A phenylalanine on a strand of RecU, the Holliday junction resolvase of Bacillus cereus, sat at the centre of this binding site. Against it lay a helix and a strand of a 74-residue minibinder, which a script then mutated, always working from the best design so far, the incumbent. All structures here were modelled, so every effect on binding is a prediction rather than a measurement.

The target sequence: MTIRYPNGKRYNQASQPHKTPIKKHTYSNRGMSLEEELNETNEYYLTHNIACVHKKPTPLQIVKVDYPARSAAVVKEAYFKQPSTTDYNGVYKGKYIDFEAKETKNKTSFPLQNFHLHQIEHMKQVIAHNGIAFVIIKFTLFDELYLLDAKHIIAFWNRQNTGGRKSITKEEIVEHGSLLSCGYHPRIDYIRVLDTVYFS

The starting binder: DEALIANAFVTRVEIFTRNGRIIVRLVMRLSPDAPEFSEDYGPFRSLEEALERAYSLARNTPWDEDLKVIIDLR

Co-folded model of the target and the binder:
Amino acid sequence: MTIRYPNGKRYNQASQPHKTPIKKHTYSNRGMSLEEELNETNEYYLTHNIACVHKKPTPLQIVKVDYPARSAAVVKEAYFKQPSTTDYNGVYKGKYIDFEAKETKNKTSFPLQNFHLHQIEHMKQVIAHNGIAFVIIKFTLFDELYLLDAKHIIAFWNRQNTGGRKSITKEEIVEHGSLLSCGYHPRIDYIRVLDTVYFS
Amino acid sequence: DEALIANAFVTRVEIFTRNGRIIVRLVMRLSPDAPEFSEDYGPFRSLEEALERAYSLARNTPWDEDLKVIIDLR
């Protein structure tokens, strides 16, 4: 499950961080991040008594802190712990809902390796207990978001494991998923899609 | 064809200041033997906001071990 990269040999390669220029200077002051949009969306749902959905805490382990003379404590080194489940869960219309939000810069497909096996197993458990599990996938270059039921993620995961594609094509996401409307109240209207797909 | 061509994995996160604003740098590789490259995000208003965004971005690429975060807000 977990692989650490050797430090010394890889730094020969690090002498070329600019030769492989994925230079993106994402301009987050031009727009909100996906997690900011979801946080605002979930806050809107909560304050309007629509749904109670939350993001799980970021799993951070702090290992080194400094106290500079004129400022507050400064974290110098930490670790993100390995993700084991999904990032969001809650309750809507008496049903447990559980989902992950993912982004890709790929124009034509979403790579399955962005899921961990534990996340796939988690989604299977949610479905087996009659919960609603899904993934929100953002194609960042098109600024498009799709909601896709976890049953499709699991099917594509199994396809990969039996020799098929290691990705889900955008066409497959459009075919099996639902395009999300984005606005201001809420930022990402995924509840409207839940109503259509699960409660209609 | 498939995601293999675009799939970098994150090897570490660096968080630092630039012009008084907090910046997140994701350091990535296309394979264990490939050279590192990076992508900058920001600016952020706080370390908490930067960490949350960095984690969400890192979850969009594979990683197999706890992910190191180096912070220098000087």

That phenylalanine was the target's Phe80. The binder's fourth strand paired with the target's backbone from Lys76 to Phe80, while Arg59, on the binder's second helix, formed salt bridges with target Asp87 and Glu100.

The first design combined Y41H, L47M, I71W and R74V, and it was level with the incumbent by the score. On the fourth strand, Trp71 kept isoleucine's contacts and also reached target Tyr5, Pro6, Glu77 and Ala78. The binder's Met47 met Tyr5 too, but His41 lost tyrosine's hydrogen bond to target Lys105, and position 74 stayed unengaged. The pose shifted with no net benefit, and the starting design stayed.

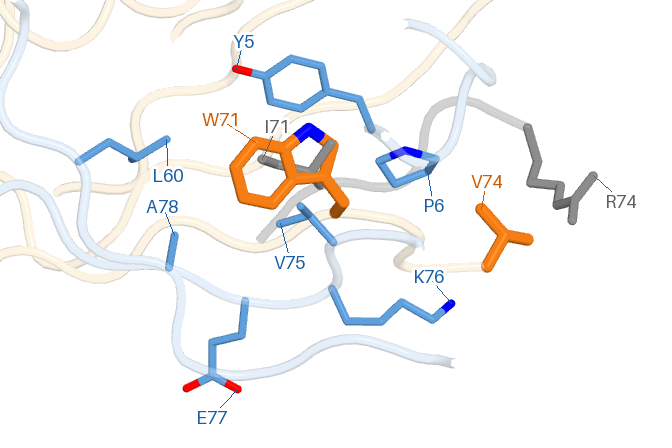
I71W and R74V near target Tyr5, Pro6 and Val75 to Ala78, with the old binder laid onto the new pose, old side chains gray, new ones orange and target residues blue. Here and below, any dashes link polar atoms that lie close in one sampled model; the text follows the consensus of the predictions, so the two can differ.

Next came S38L, L51I, E65G and D72K, which proved slightly superior by the score and were carried forward. Binder position 72 traded a salt bridge with target Lys76 for packing against Val75. On the second helix, Ile51 lay against target Leu60 and Phe80 just as leucine had. The binder's Leu38 had no regular partner, and Gly65 only grazed target Gln82. The pose moved, bringing binder Val69 onto target Leu60, but the small gain could not be assigned to any one mutation.

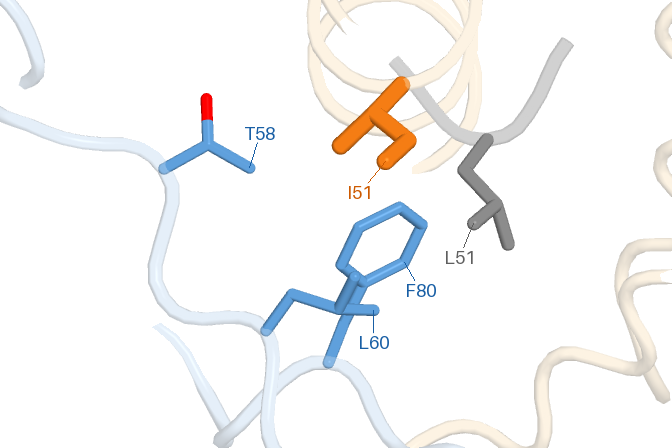
L51I beside target Thr58, Leu60 and Phe80.

E2D, F9R, E39A and E52D together tied with the new incumbent and were set aside. Alanine at 39, on the binder's third strand, gave up a salt bridge to target Lys105, and Asp2 on the first helix took it over in a shifted pose. Binder Asp52 hydrogen-bonded to target Thr58, which the longer glutamate had only brushed. The new Arg9 hardly reached target Tyr5.

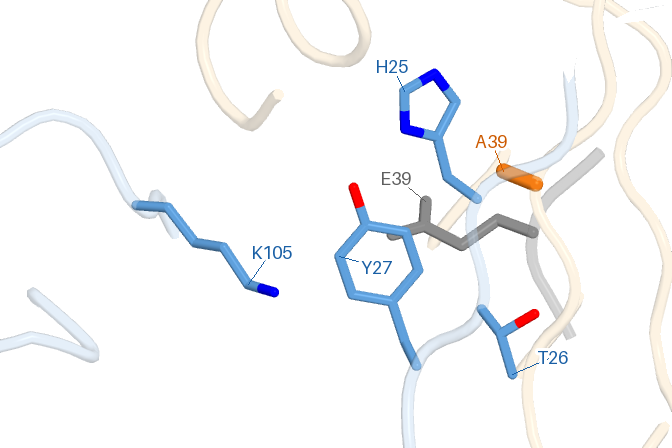
E39A with target His25, Thr26, Tyr27 and Lys105.

A related set, E2D, A8S, E39A and E52D, was superior by the score and became the incumbent. Binder Asp52 again bonded to target Thr58, Asp2 leaned on target Lys105, and Ala39 lost the bridge to that lysine. In the resulting pose, the binder's third strand ran along the target's backbone around His25 and Tyr27. This design differed from the previous one only in having Ser8 and keeping Phe9. Either serine helped or arginine had cancelled a gain, and since Ser8 made no lasting contact, the interface did not settle which.

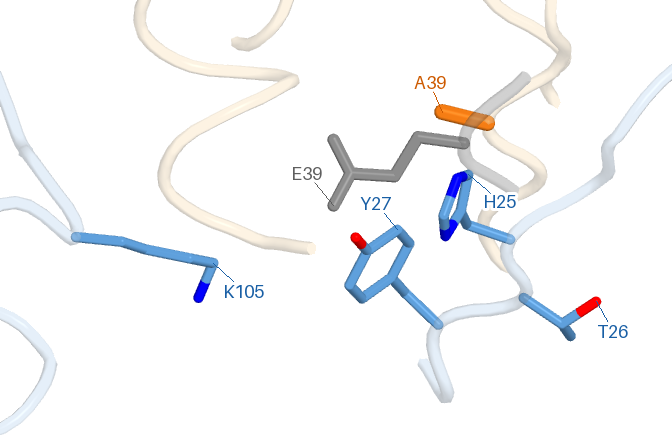
E39A near target His25 to Tyr27 and Lys105.

L38D, tried alone, was inferior by the score. By now the binder's Leu38 rested against target Ile22 and Lys24, with backbone hydrogen bonds to Lys23 and His25. Aspartate lost both the Ile22 contact and the bond to Lys23. An acid might look attractive beside lysines, but this spot seemed to prefer a nonpolar side chain, and aspartate is also a poor strand former.

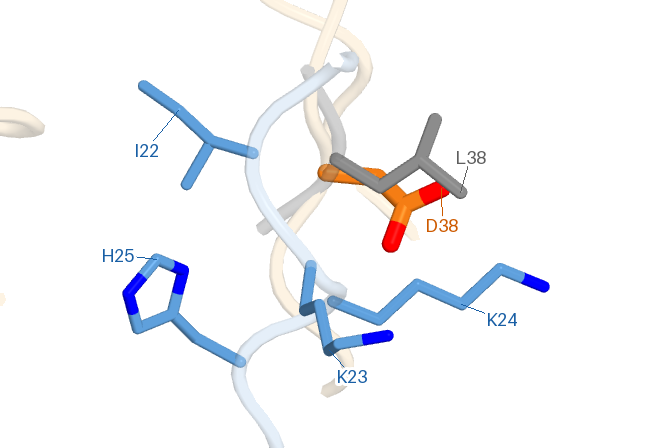
L38D against target Ile22, Lys23, Lys24 and His25.

With I71D, the design was far inferior by the score. The backbone at binder position 71 still paired with target Lys76, and aspartate even packed against that lysine, but nearby binder Val69 lost touch with target Leu60. Those modest changes hardly accounted for so large a drop. A likely cause was putting a charge where a branched, nonpolar residue had supported the fourth strand.

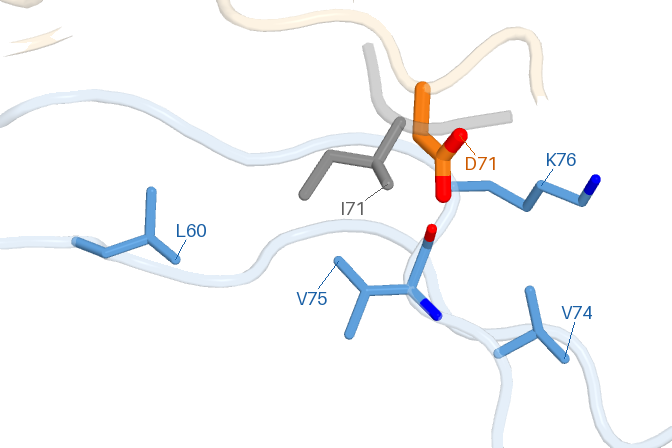
I71D among target Leu60, Val74, Val75 and Lys76.

The combination of L38S, I51L, G65E and K72R came out inferior to the incumbent. Binder Ser38 kept the backbone pairing but gave up leucine's packing against target Ile22 and Lys24. Among the other mutations, Leu51 kept the same partners, Glu65 had none, and Arg72 held target Val75 but lost Ala73. The result fitted the lesson of L38D, although position 38 was not isolated here.

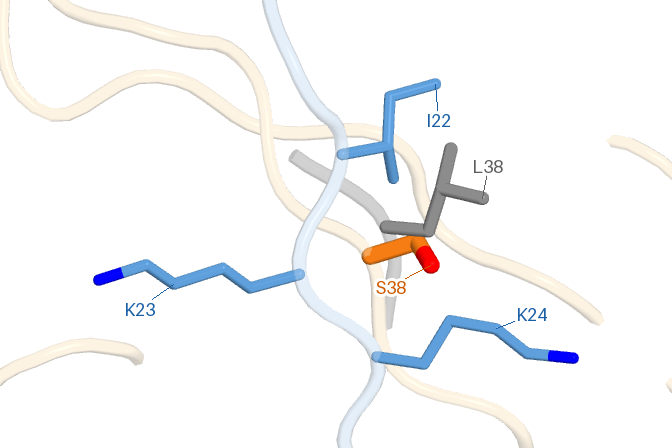
L38S next to target Ile22, Lys23 and Lys24.

L73W left the score essentially unchanged and was not kept. At this end of the binder's fourth strand, leucine and tryptophan both made a backbone hydrogen bond with target Val74. The large ring found no packing partner of its own on the target.

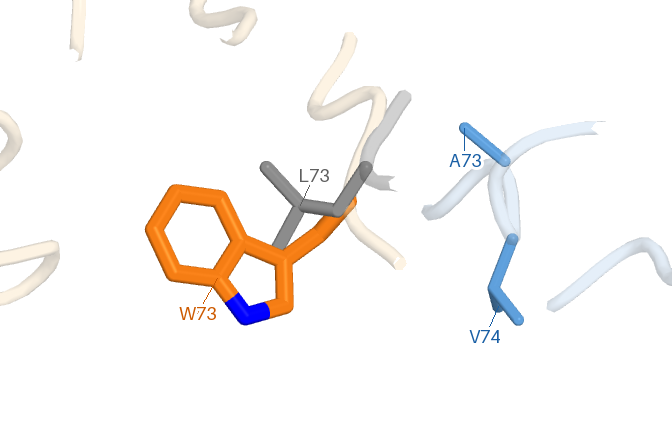
L73W alongside target Ala73 and Val74.

P62A, in the loop after the binder's second helix, was superior by the score and took over as incumbent. Alanine sat against target Gln113, as proline had. Elsewhere, binder Asn7 gained a hydrogen bond to target Asn106 and binder Lys68 settled against target Glu77, while binder Arg53 lost a salt bridge to target Glu103. Removing proline's ring may have let the loop relax, though the local contacts gave no direct explanation.

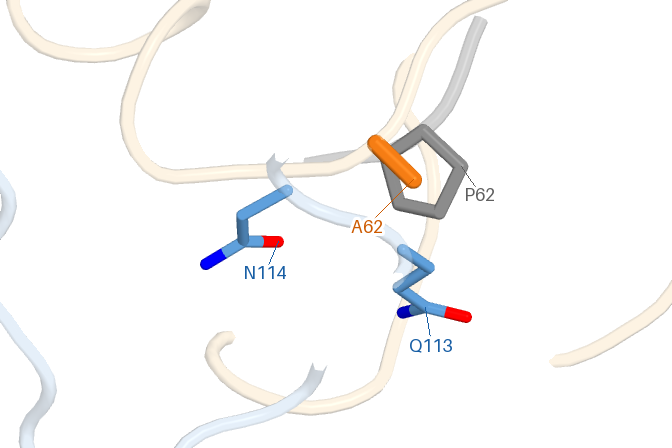
P62A by target Gln113 and Asn114.

A design carrying D1Y, T61N, L67Y and I71F was far inferior by the score. The binder's Tyr1 packed against target Lys23 and His25, Tyr67 preserved leucine's contacts with target Phe80, and Asn61 remained peripheral. Phe71 added contacts with target Pro6, Val75 and Lys76. Meanwhile, the third strand lost the salt bridge from binder Asp40 to target Lys24. The extra aromatic bulk may have disturbed the fit, but no single mutation could be blamed.

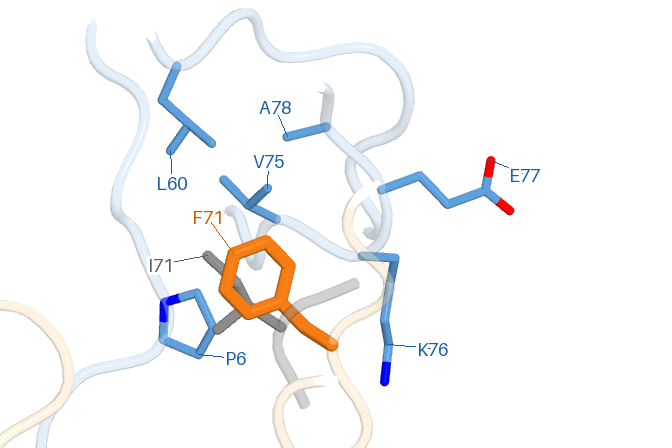
I71F amid target Pro6, Leu60 and Val75 to Ala78.

L73F scored on a par with the incumbent, which stayed in place. Like tryptophan before it, phenylalanine simply preserved the backbone bond to target Val74. This suggested that binder position 73 contributed mainly through its backbone.

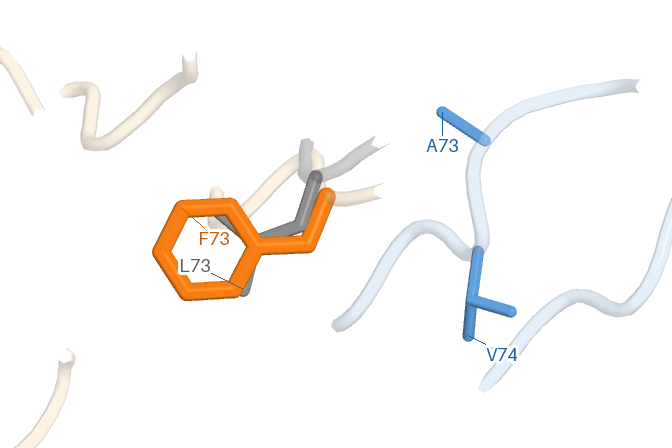
L73F beside target Ala73 and Val74.

I71W, this time on its own, was inferior by the score. Tryptophan kept the backbone pairing and spread over target Leu60 and Val75 to Ala78, but its binder neighbours paid: Val69 came off target Leu60, and Ile70 off target Glu77. The ring probably crowded a strand that already fitted. Its earlier tie had come in a different background, with other mutations that could have masked a cost.

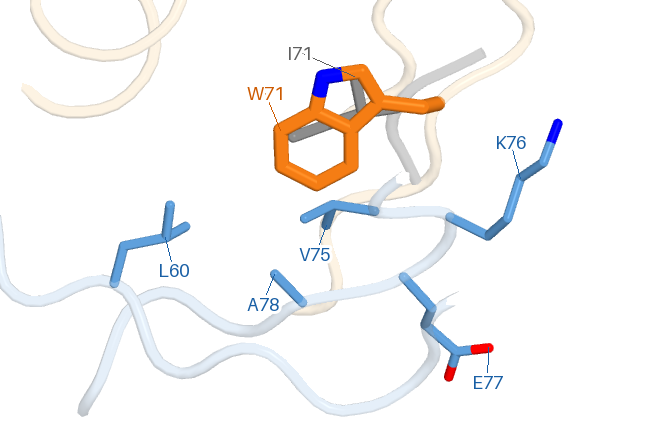
I71W with target Leu60 and Val75 to Ala78.

E36W made no appreciable difference to the score and was dropped. Glutamate in this binder loop had only skimmed target Ile22, and tryptophan did little more with Ile22 and Lys23. The position apparently lay too far out for either side chain to matter.

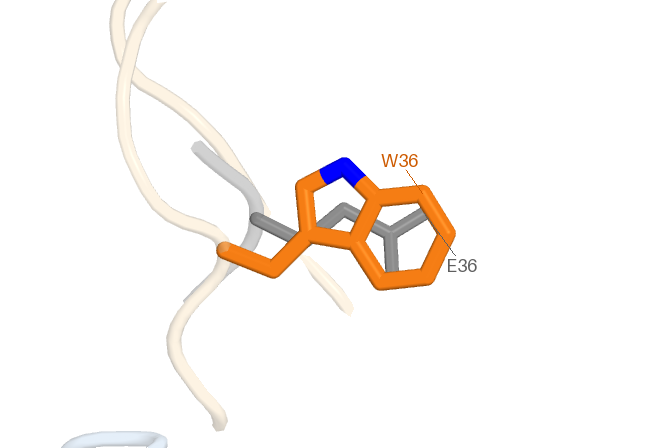
E36W, with no target residue close enough to be drawn.

V13M, A54M, R59T and D66E gave a design that was far inferior by the score. It could not be placed reliably on the target, so only the old contacts offered clues. Binder Arg59 had bridged target Asp87 and Glu100, a job that short, neutral threonine cannot do. Binder Ala54 had nestled against target Phe80, with Val13 at its fringe, so methionines may not have fitted. Binder Asp66 had engaged target Tyr79, Lys81 and Gln82. Any of these changes could have contributed.

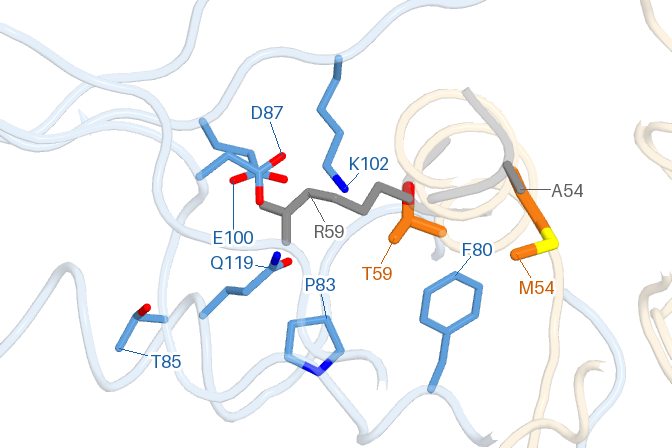
R59T and A54M near target Phe80, Asp87, Glu100 and Lys102.

R18Q, R53K, Y55V and K68F were also far inferior as a group, again leaving the pose uncertain. The binder's Tyr55 had covered target Thr58, Pro59 and Phe80, a surface that valine would struggle to span. Phenylalanine at 68 could not replace lysine's salt bridge to target Glu77. These were the likelier culprits, since binder Arg53 had made only glancing contact and Arg18 had sat near the like charge of target Lys24.

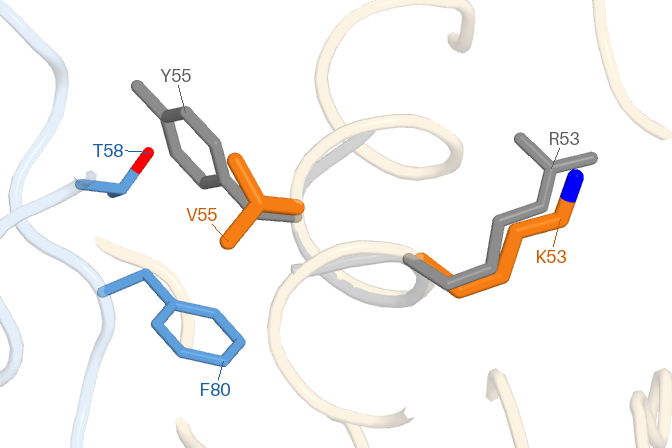
Y55V and R53K with target Thr58 and Phe80, the old binder laid onto the new pose.

D2E was level with the incumbent by the score and was not adopted. Either acid on the binder's first helix lay against target Lys105. Binder Arg53 regained salt bridges to target Glu35 and Glu103, with no evident benefit.

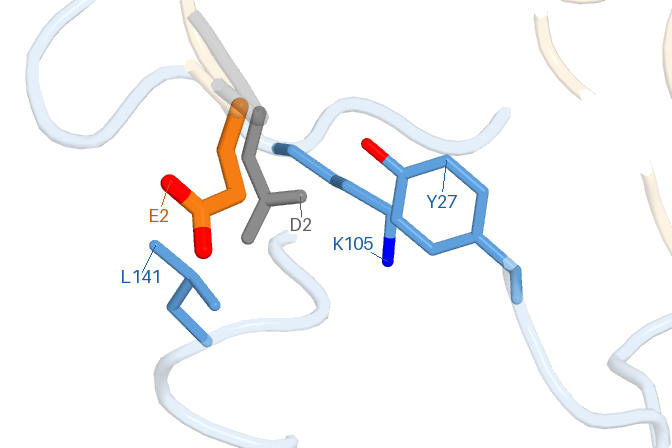
D2E near target Tyr27, Lys105 and Leu141.

The best design overall was therefore the one that introduced P62A, on top of E2D, A8S, S38L, E39A, L51I, E52D, E65G and D72K. It was far superior to the start by the score, and its interface was predicted with confidence.

Its sequence: DDALIANSFVTRVEIFTRNGRIIVRLVMRLSPDAPEFLADYGPFRSLEEAIDRAYSLARNTAWDGDLKVIIKLR

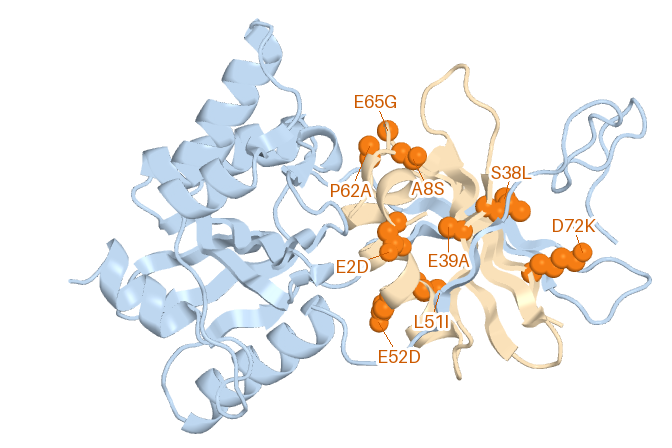
The whole final complex, with the target pale blue, the binder pale orange and side chains that differ from the start shown as orange spheres.

The predictions favored a binder that paired with RecU along two strands. Its fourth strand followed target Val74 to Phe80, with aliphatic side chains at 67, 69 and 71 and a lysine at 68 facing target Glu77. Its third strand followed target Lys23 to Asn29, with leucine preferred at 38 and Asp40 meeting target Lys24. The second helix surrounded target Phe80 with a nonpolar residue at 51, a small one at 54 and an aromatic one at 55. It also offered Asp52 to target Thr58 and Arg59 to the target's acidic Asp87 and Glu100. In the following binder loop, alanine was preferred to proline at 62.

Single mutations supported the preferences at binder positions 38, 62 and 71, while the rest relied on modelled contacts and grouped changes. The predictions argued against aspartate at 38 or 71 and large rings at 71, and more tentatively against disturbing the binder's Ala54, Tyr55, Arg59 or Lys68. Aromatics at 36 and 73 were tolerated but gained nothing, so side chains that preserved the fit of the paired strands appeared to serve better than ones that merely added bulk.